Q: The target is an alpha/beta fold hydrolase from Lactobacillus: MDKKYYATKLGQIAYAGKEGKPLIVFLNVFGTMDTEQNFAKVIARLPKEYGIFAPDYLNTGFSGKSNAQYSLTTEADELAAIINGFNAAKVIIVAHSVGGVYAFQMQAKIKNLHALIFIEPTTREIILDPPKEKSYLDHDKETADTDQFIHDKIFALFSDRKANDFWQTTLANEARFDEQSEQELASAIEEDGFWQSSKKLDGKVPVTIFTEAYRQKEYERSEYNNQNTKIIPLGTFHYIQWEYPEEIAQEIISASAD

The starting binder is a nanobody: QVQLVESGGGLVQAGGSLRLSCAVSGRRFGLKVHGWFRQAPGKEREFVAGIMRFSGKTYVADSAKGRFTISRDNAKNSVYLQMDSLKPEDTALYYCAASANMIDFAQYPAEDFDYWGQGTQVTVSS

Structure prediction before any mutation:
Amino acid sequence: MDKKYYATKLGQIAYAGKEGKPLIVFLNVFGTMDTEQNFAKVIARLPKEYGIFAPDYLNTGFSGKSNAQYSLTTEADELAAIINGFNAAKVIIVAHSVGGVYAFQMQAKIKNLHALIFIEPTTREIILDPPKEKSYLDHDKETADTDQFIHDKIFALFSDRKANDFWQTTLANEARFDEQSEQELASAIEEDGFWQSSKKLDGKVPVTIFTEAYRQKEYERSEYNNQNTKIIPLGTFHYIQWEYPEEIAQEIISASAD
Amino acid sequence: QVQLVESGGGLVQAGGSLRLSCAVSGRRFGLKVHGWFRQAPGKEREFVAGIMRFSGKTYVADSAKGRFTISRDNAKNSVYLQMDSLKPEDTALYYCAASANMIDFAQYPAEDFDYWGQGTQVTVSS
């Protein structure tokens, strides 16, 4: 999909998107990966009538630089306003890693939020008090997000053309990256008070968490777990949507039908 | 690509102080742990201090405890080693290191770090 642009109070947000029903919102991992490309295998498996909104965060990807009013919370507010501007009767948020933190900030402000689907969302525990068990540390070491590891996974799991385009776009985005978003993210998540529950998931919509099995207990203890949460152990590394796009797409489709 | 660049080394008298800096650049968003190591001539590289990138929890080797302090400034993508009460046995090449995986706080083996700087020399004269 071609990039579209939305001028916000904070700066220009680039996104891949189209209108449709339901509206599927993709909230990215933090870094230099293009949002649409990170979710491309899932998007390709969705019904064509579904709407898509896959924004790049300000200071990242194809989005513009933010102004002095920027914070994680104010960006989440602007993203929520864009989402609500689609006037969708059903909204499903699919959030990867730090995208879960954005979902926390915006979920109460999303009109017609129907479901939350997380792919290894960032937790308080992994940031402030990470697990110390040897089995956990060994698995984390085997799947660490090094440049070489991520390169090799992209080239193993995408076609040669798509893998090269994805990797080259990711490298090119390093030049467009502005550290202000990293500064604001770090300042927010480093504080235990941020994780205190003024923005808790209210438990009114279904929540699905896809996670590697070794992290399952982390998610059972996490702020994402409530009476409406199911946890699906799946995948061999942090980018489960690259390995198992069918399962994630089917979860989106099933959530849409309810 | 992740790059680590140390600065702040030099010659100092025993009892003096130095502050080492490590600038972190490139695709650094998956980094979880930063560390400082040192290597004296003819010796193996040894752990000096480590810090969790986000929580700020620190660990200092026994040989440096009470004298060295590791800190970070995520906003500047920098890690620091404040070295006070320096001794001649602190003379070494000091390396900044980073890991994309969680590391056992009781152990900081060098093989668990994915990225390394080229080092900055610290020389403590008697």
């Amino acid at each position: 999909m071609d990039k579209k642009y939305y001028a916000t109070k904070l700066g220009q947000i680039a996104y891949a998107g189209k209108e449709g029903k339901p509206l599927i919102v993709f909230l990215n991992v933090f870094g230099t990966m293009d949002t649409e490309q990170n979710f491309a295998k899932v998007i390709a498996r969705l019904p064509k009538e579904y709407g898509i909104f896959a924004p790049d965060y300000l200071n990242t990807g194809f989005s513009g630089k933010s102004n002095a009013q920027y914070s994680l919370t104010t960006e989440a507010d602007e993203l929520a306003a864009i989402i609500n501007g689609f006037n969708a009767a059903k909204v499903i948020i699919v959030a990867h890693s730090v995208g879960g933190v954005y979902a926390f900030q915006m979920q109460a402000k999303i009109k017609n939020l129907h479901a939350l689907i997380f792919i290894e969302p960032t937790t308080r525990e992994i940031i402030l008090d990470p697990p110390k068990e040897k089995s956990y540390l060994d698995h984390d070491k085997e799947t660490a997000d090094t440049d070489q590891f991520i390169h090799d996974k992209i080239f193993a799991l995408f076609s040669d053309r798509k893998a090269n385009d994805f990797w080259q776009t990711t490298l090119a985005n390093e030049a467009r990256f502005d550290e202000q978003s990293e500064q604001e993210l770090a300042s927010a998540i480093e504080e235990d008070g941020f994780w205190q529950s003024s923005k808790k998931l209210d438990g009114k919509v279904p929540v699905t968490i896809f996670t590697e099995a070794y992290r399952q207990k982390e998610y059972e203890r996490s702020e994402y777990n409530n009476q409406n949460t199911k946890i699906i152990p799946l995948g061999t590394f942090h980018y489960i949507q690259w390995e198992y796009p069918e399962e994630i797409a089917q979860e989106i489709i099933s959530a849409s039908a309810d | 690509q992740v790059q680590l660049v140390e600065s702040g080394g030099g010659l100092v008298q025993a009892g003096g102080s130095l502050r080492l800096s490590c600038a972190v650049s490139g695709r650094r968003f998956g980094l979880k742990v930063h560390g400082w190591f040192r290597q004296a001539p003819g010796k193996e590289r040894e752990f000096v201090a480590g810090i969790m990138r986000f929580s700020g929890k620190t660990y200092v080797a026994d040989s440096a405890k009470g004298r060295f302090t590791i800190s970070r400034d995520n906003a500047k993508n920098s890690v620091y080693l404040q070295m006070d009460s320096l001794k001649p046995e602190d003379t070494a090449l000091y390396y900044c290191a980073a890991s994309a995986n969680m590391i056992d706080f009781a152990q900081y083996p060098a093989e668990d770090f994915d990225y390394w700087g080229q080092g900055t020399q610290v020389t403590v004269s008697s």

A: Every structure and binding outcome here is computed rather than measured.

Q: The first mutant is N101→H in the binder's CDR3, where asparagine rests against target D140, K141 and A144. Is it predicted to bind worse than the start?

A: No, far better, and it becomes the working design. Histidine meets the same residues, so its larger ring probably fits that surface more fully. Binder N74 also gains contact with target A186.

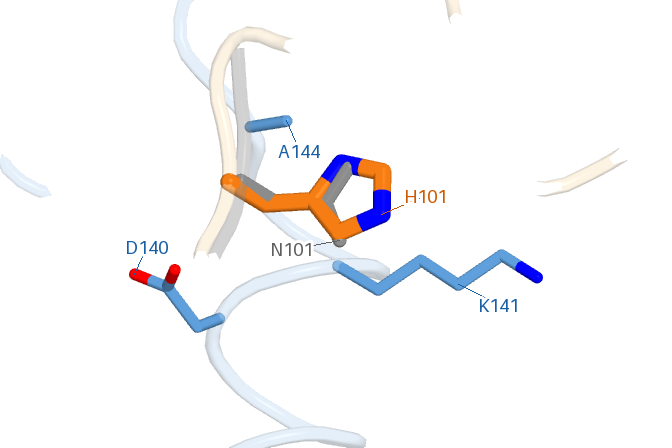
N101→H beside target D140, K141 and A144, with the old side chain gray, the new one orange and target residues blue. Throughout, dashed lines are the polar contacts of just the one model drawn; the description keeps to bonds found in a majority of the models.

Q: Binder K32, in CDR1, forms a salt bridge with target D140. Is K32→R a gain, a loss or neutral?

A: Neutral in the prediction, so lysine stays. Arginine keeps the bridge and reaches target I126, hydrogen bonding to its backbone, without evident benefit.

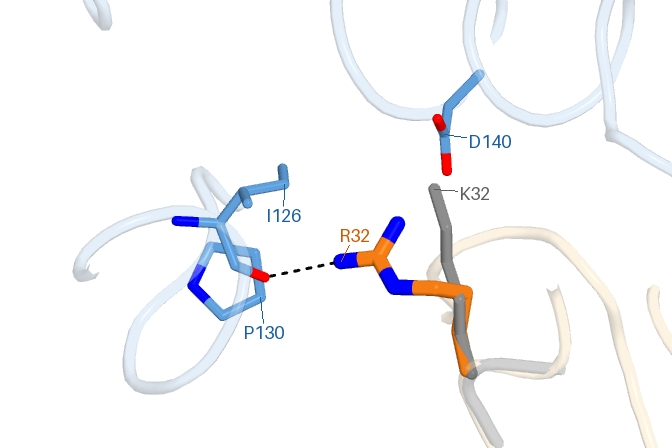
K32→R near target I126, P130 and D140.

Q: In CDR3, D112 pairs with target K141, while Y115 touches target T146 and hydrogen bonds to the D147 backbone. Does D112→Y + Y115→R at least match the working design?

A: No, it is predicted to fall far short. No reliable bound arrangement emerges, so the new contacts are unknown, and either swap could be responsible.

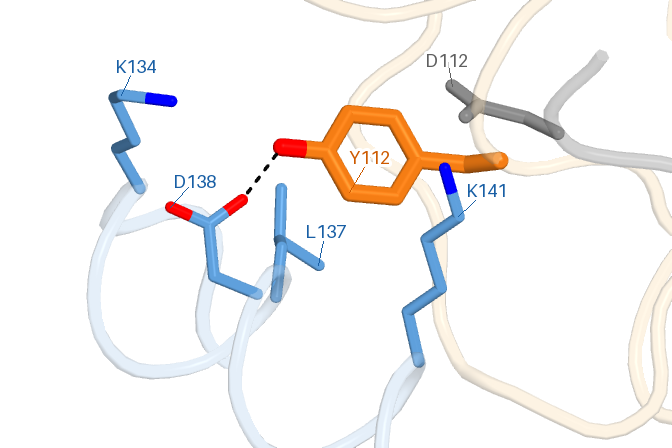
D112→Y near target K134, L137, D138 and K141.

Q: Next is R28→M + F54→L + D104→E + Y115→W. CDR1's R28 bridges target E179 and E182, and CDR2's F54 lies against target I127, A186 and I189. D104 grazes target L137, and Y115 meets target T146 and D147. Is stronger binding predicted?

A: No, it appears far weaker, and the binder cannot be placed with confidence. Losing phenylalanine's ring from a hydrophobic patch may hurt, but the swaps cannot be separated.

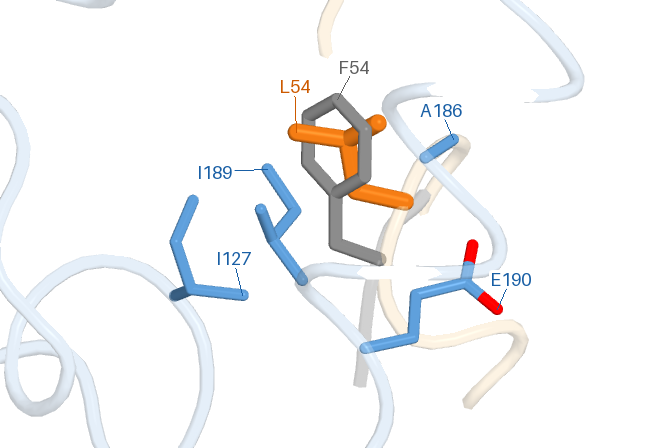
F54→L among target I127, A186, I189 and E190.

Q: Is D112→F alone, replacing the partner of target K141, worse than the working design?

A: Yes, far worse by prediction, again without a trustworthy pose. This isolates position 112: both aromatic replacements remove a negative charge beside the target's lysine, which suggests the salt bridge matters, though bulk could also interfere.

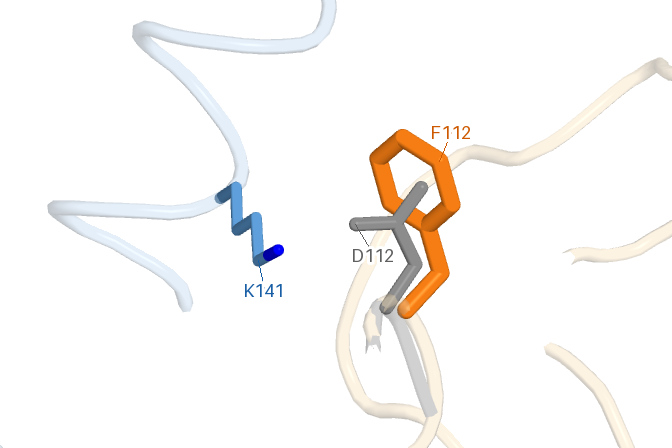
D112→F beside target K141.

Q: How would you label R28→T + G30→S + S55→T + M102→H? R28 bridges target E179 and E182, and nearby G30 has no steady contact. CDR2's S55 touches target L128, and CDR3's M102 meets target P130 and bonds through its backbone to target D140.

A: A predicted gain, and all four swaps carry forward. T28 hydrogen bonds to target E182, S30 reaches target D145, and T55 stays on target L128. H102 keeps methionine's contacts, adding target I126 and a side-chain hydrogen bond to D140, although binder K32 loses its bridge there. Better polar pairing may help, but no single swap earns the credit.

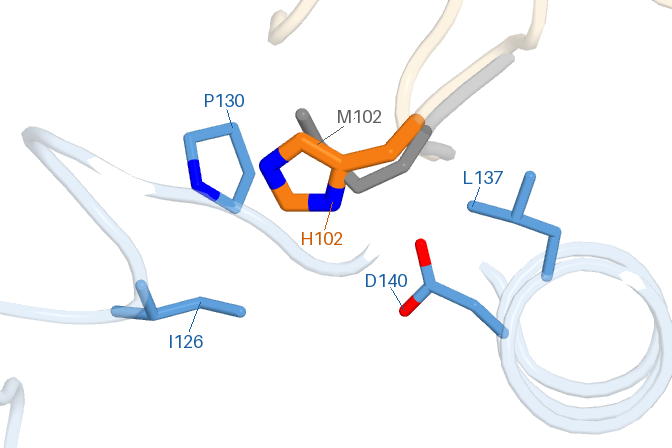
M102→H among target I126, P130, L137 and D140.

Q: I need something at least as good as this working design. Does T55→L, at the contact with target L128, clear that bar?

A: Yes, it is predicted to match it, though T55 stays. Leucine also rests on target L128, and CDR3 picks up contacts with target K132 and K134. Extra hydrophobic surface here seems to buy little.

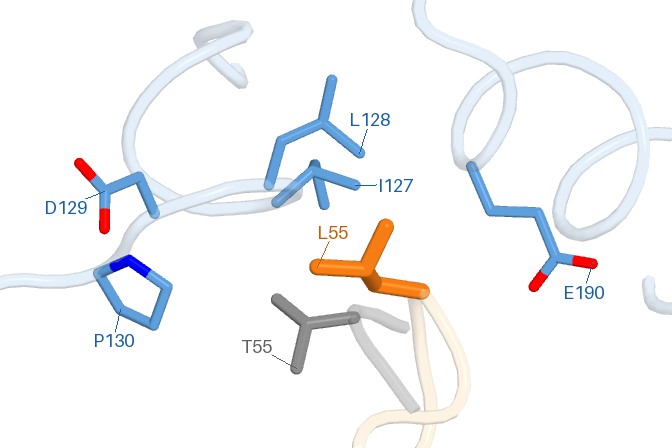
T55→L near target I127, L128, D129 and P130.

Q: Is S30→K + T55→I + A100→Y + E111→D expected to bind more strongly? S30 touches target D145, and T55 target L128. In CDR3, A100 skims target A144 through T146, and E111 skims target K141.

A: No, far more weakly. K30 bridges target D145 and hydrogen bonds to target Y239, while Y100 lies against target D145 and T146. Binder R27 trades target D145 for E174, and binder V2 loses its bond to target D147. The larger residues may crowd this target loop, though neither is tested alone.

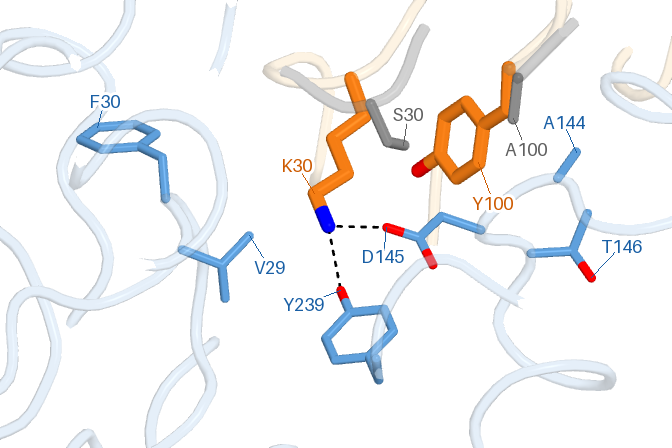
S30→K + A100→Y near target A144, D145, T146 and Y239.

Q: CDR2's G56 has no steady partner, and CDR3's D114 sits against target T146. Is G56→K + D114→N worse than the working design?

A: No, it is predicted to be better, and both swaps are kept. K56 forms a salt bridge with target E190, while N114 stays against target T146. Both make the binder more positive, which plausibly suits this acidic surface.

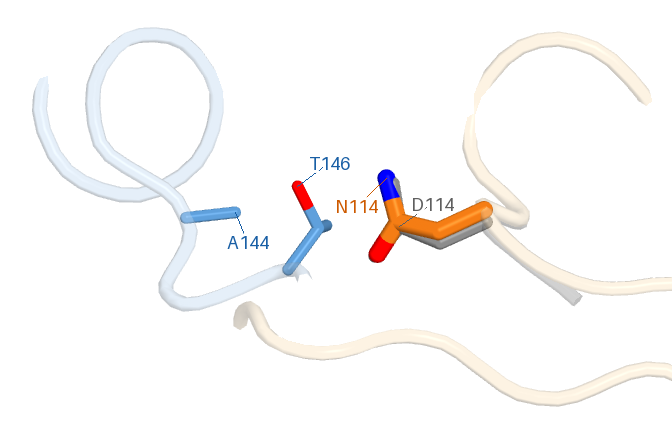
D114→N beside target A144 and T146.

Q: CDR2's R53 pairs with target E182, and D104 brushes target L137. Is R53→Y + D104→L a gain, a loss or neutral?

A: A predicted loss. L104 settles against target L137, but Y53 only grazes target E182, A186 and E190. The added hydrophobic contact may not repay the missing salt bridge.

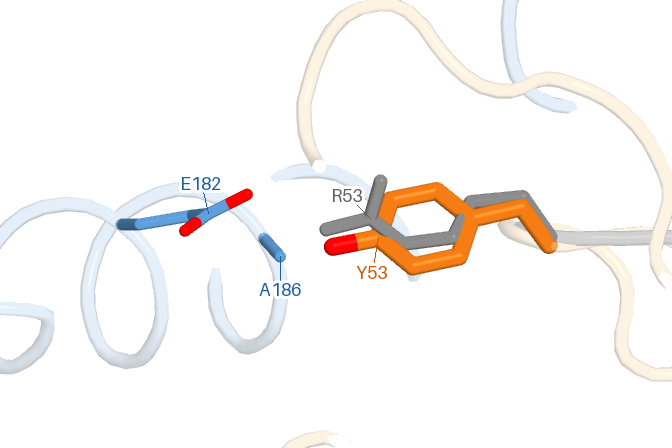
R53→Y beside target E182 and A186.

Q: Y115 lies on target T146 and hydrogen bonds to both backbone and side chain of target D147. Does Y115→T hold level with the working design?

A: No, it falls short in the prediction. Threonine makes no steady contact, probably because it is too short, and binder Q1, F29 and A75 lose contacts as well.

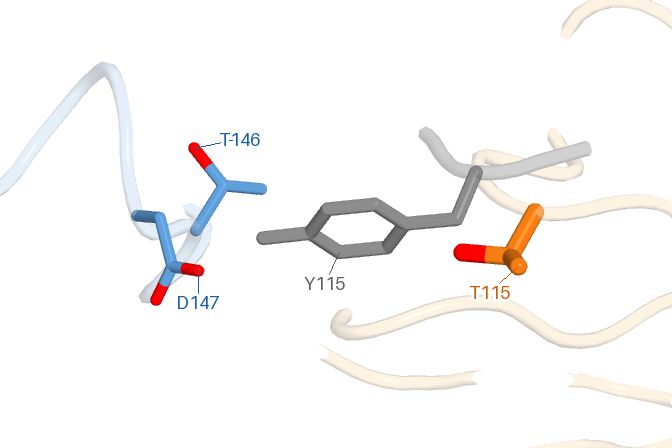
Y115→T beside target T146 and D147.

Q: Now comes R27→M + F54→H + D104→G + Y115→I. CDR1's R27 bridges target D145 and D147, and F54 covers target I127, A186, I189 and E190. D104 brushes target L137, and Y115 holds target T146 and D147. Is tighter binding predicted?

A: No, it looks far weaker. M27 lies against target G31 and T32, H54 hydrogen bonds to target E190 but leaves A186 and I189, and I115 has no steady partner. Losing Y115 probably contributes, given the threonine result, and reduced hydrophobic contact at 54 may add to it.

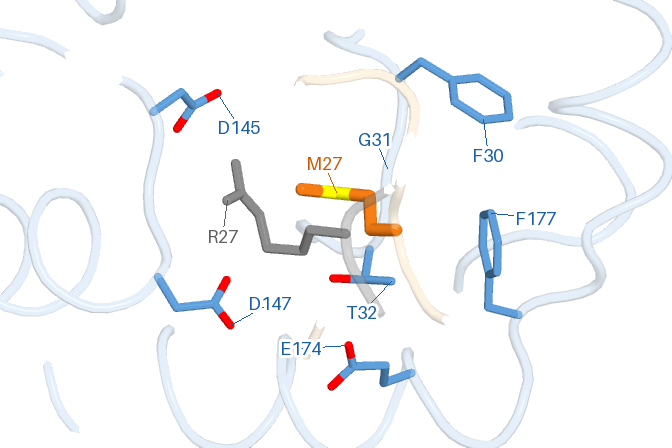
R27→M near target G31, T32, D145 and D147.

Q: E111 only just reaches target K141. Is E111→D by itself worse?

A: No, it is predicted to be equivalent, and E111 stays. The shorter acid keeps the charge and the marginal contact, so it probably does not explain the earlier loss that includes it.

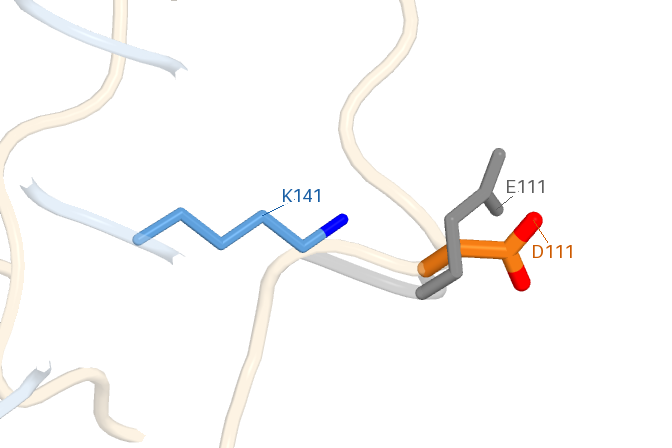
E111→D beside target K141.

Q: What label goes on T55→D, where threonine rests on target L128?

A: A predicted loss. Aspartate still touches that leucine, and binder K57 gains a bridge to target D129, but binder Q1, F29 and Y115 lose contacts. Since leucine is tolerated at 55, the likely trouble is a charge against a hydrophobic neighbor.

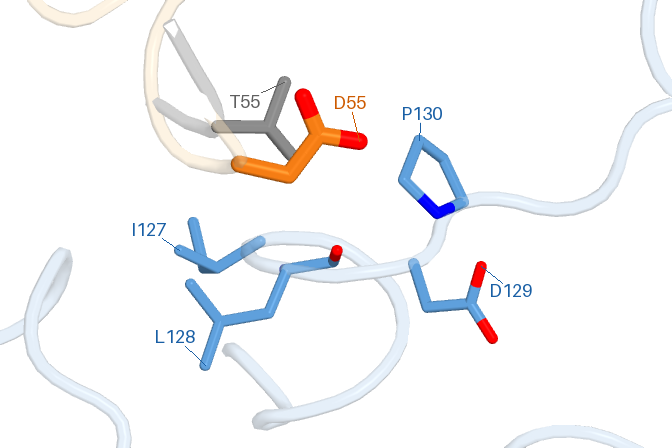
T55→D near target I127, L128, D129 and P130.

Q: R27→N replaces the arginine bridging target D145 and D147. Is this mutant at least as good as the working design?

A: Yes, the prediction puts them level, and R27 stays. Asparagine merely grazes target F30 and G31, and binder S30 and A100 lose target D145. The contacts do not explain why this costs so little, but the arginine's bridges seem dispensable.

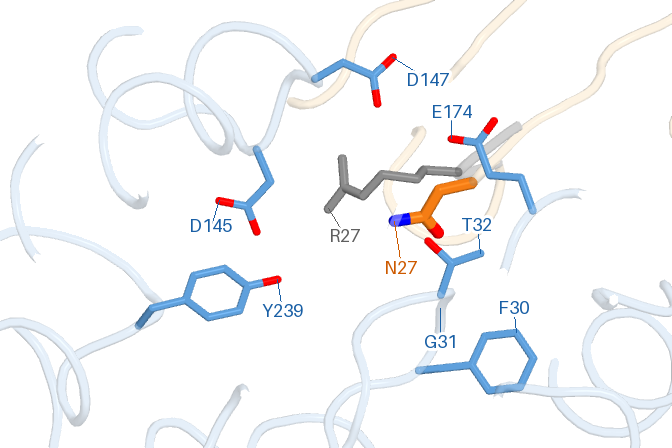
R27→N near target F30, G31, D145 and D147.

Q: R53 bridges target E182, and CDR3's I103 lightly touches target L137. Is R53→Y + I103→V expected to bind more strongly?

A: No, more weakly. Y53 only skims target E182 and E190, V103 remains peripheral, and binder A100 loses target D145. Again, giving up the bridge without a firm replacement contact may be the cost.

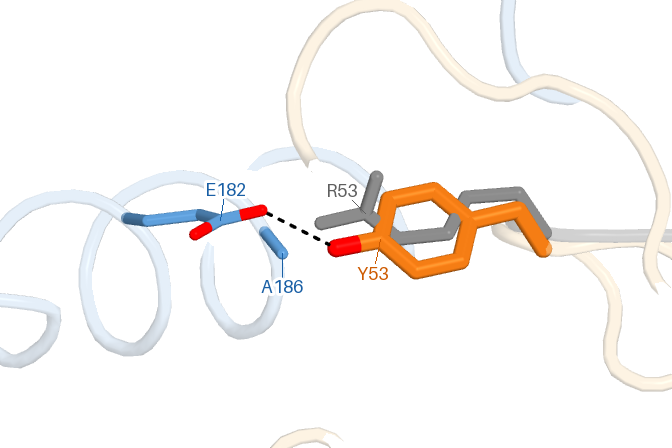
R53→Y with target E182 and A186.

Q: R53→Y + S99→I replaces that same arginine along with a CDR3 serine that has no steady target contact. Is it worse?

A: No, it is predicted to be equivalent, so the working design stands. Here Y53 settles against target A186, binder T28 gains a backbone bond to target E182, and binder H102 presses against target D140. I99 has no steady contact, so it may compensate indirectly by shaping the loops.

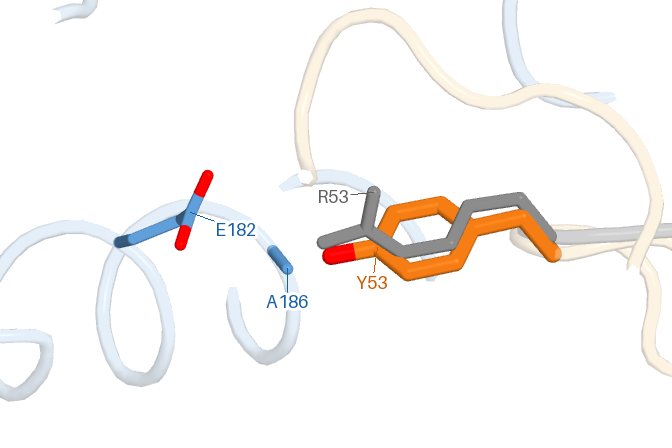
R53→Y next to target E182 and A186.

Q: Which design comes out best overall?

A: The one carrying R28→T + G30→S + S55→T + G56→K + N101→H + M102→H + D114→N. It is predicted to bind far better than the start, with a confidently modelled interface: QVQLVESGGGLVQAGGSLRLSCAVSGRTFSLKVHGWFRQAPGKEREFVAGIMRFTKKTYVADSAKGRFTISRDNAKNSVYLQMDSLKPEDTALYYCAASAHHIDFAQYPAEDFNYWGQGTQVTVSS

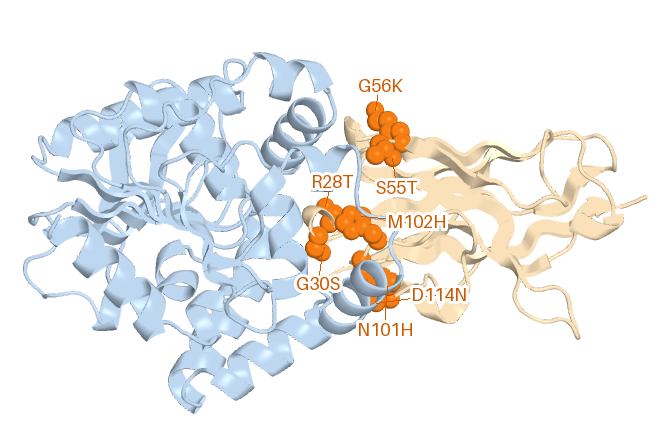
The final complex, with the target pale blue, the binder pale orange and side chains changed from the start as orange spheres.

Q: What does this target want from a binder?

A: The predictions most clearly favor three CDR3 residues: histidine at 101 against target D140, K141 and A144, aspartate at 112 paired with target K141, and tyrosine at 115 reaching target T146 and D147. Binder F29 and F54 cover the hydrophobic patch around target A186 and I189, though neither is tested alone.

Around these, the predictions favor small polar residues at 28 and 30, an uncharged residue at 55, lysine at 56 facing target E190, histidine at 102 and asparagine at 114, with support mostly from grouped swaps.

They argue against aromatics at 112, a short side chain at 115, an acid at 55 and, less certainly, bulk at 30 and 100 together. Arginine is the safer choice at 53, where tyrosine breaks even only alongside I99. Salt bridges are best judged individually: replacing binder D112 is predicted to be very costly, while R27 can give up its bridges with little change.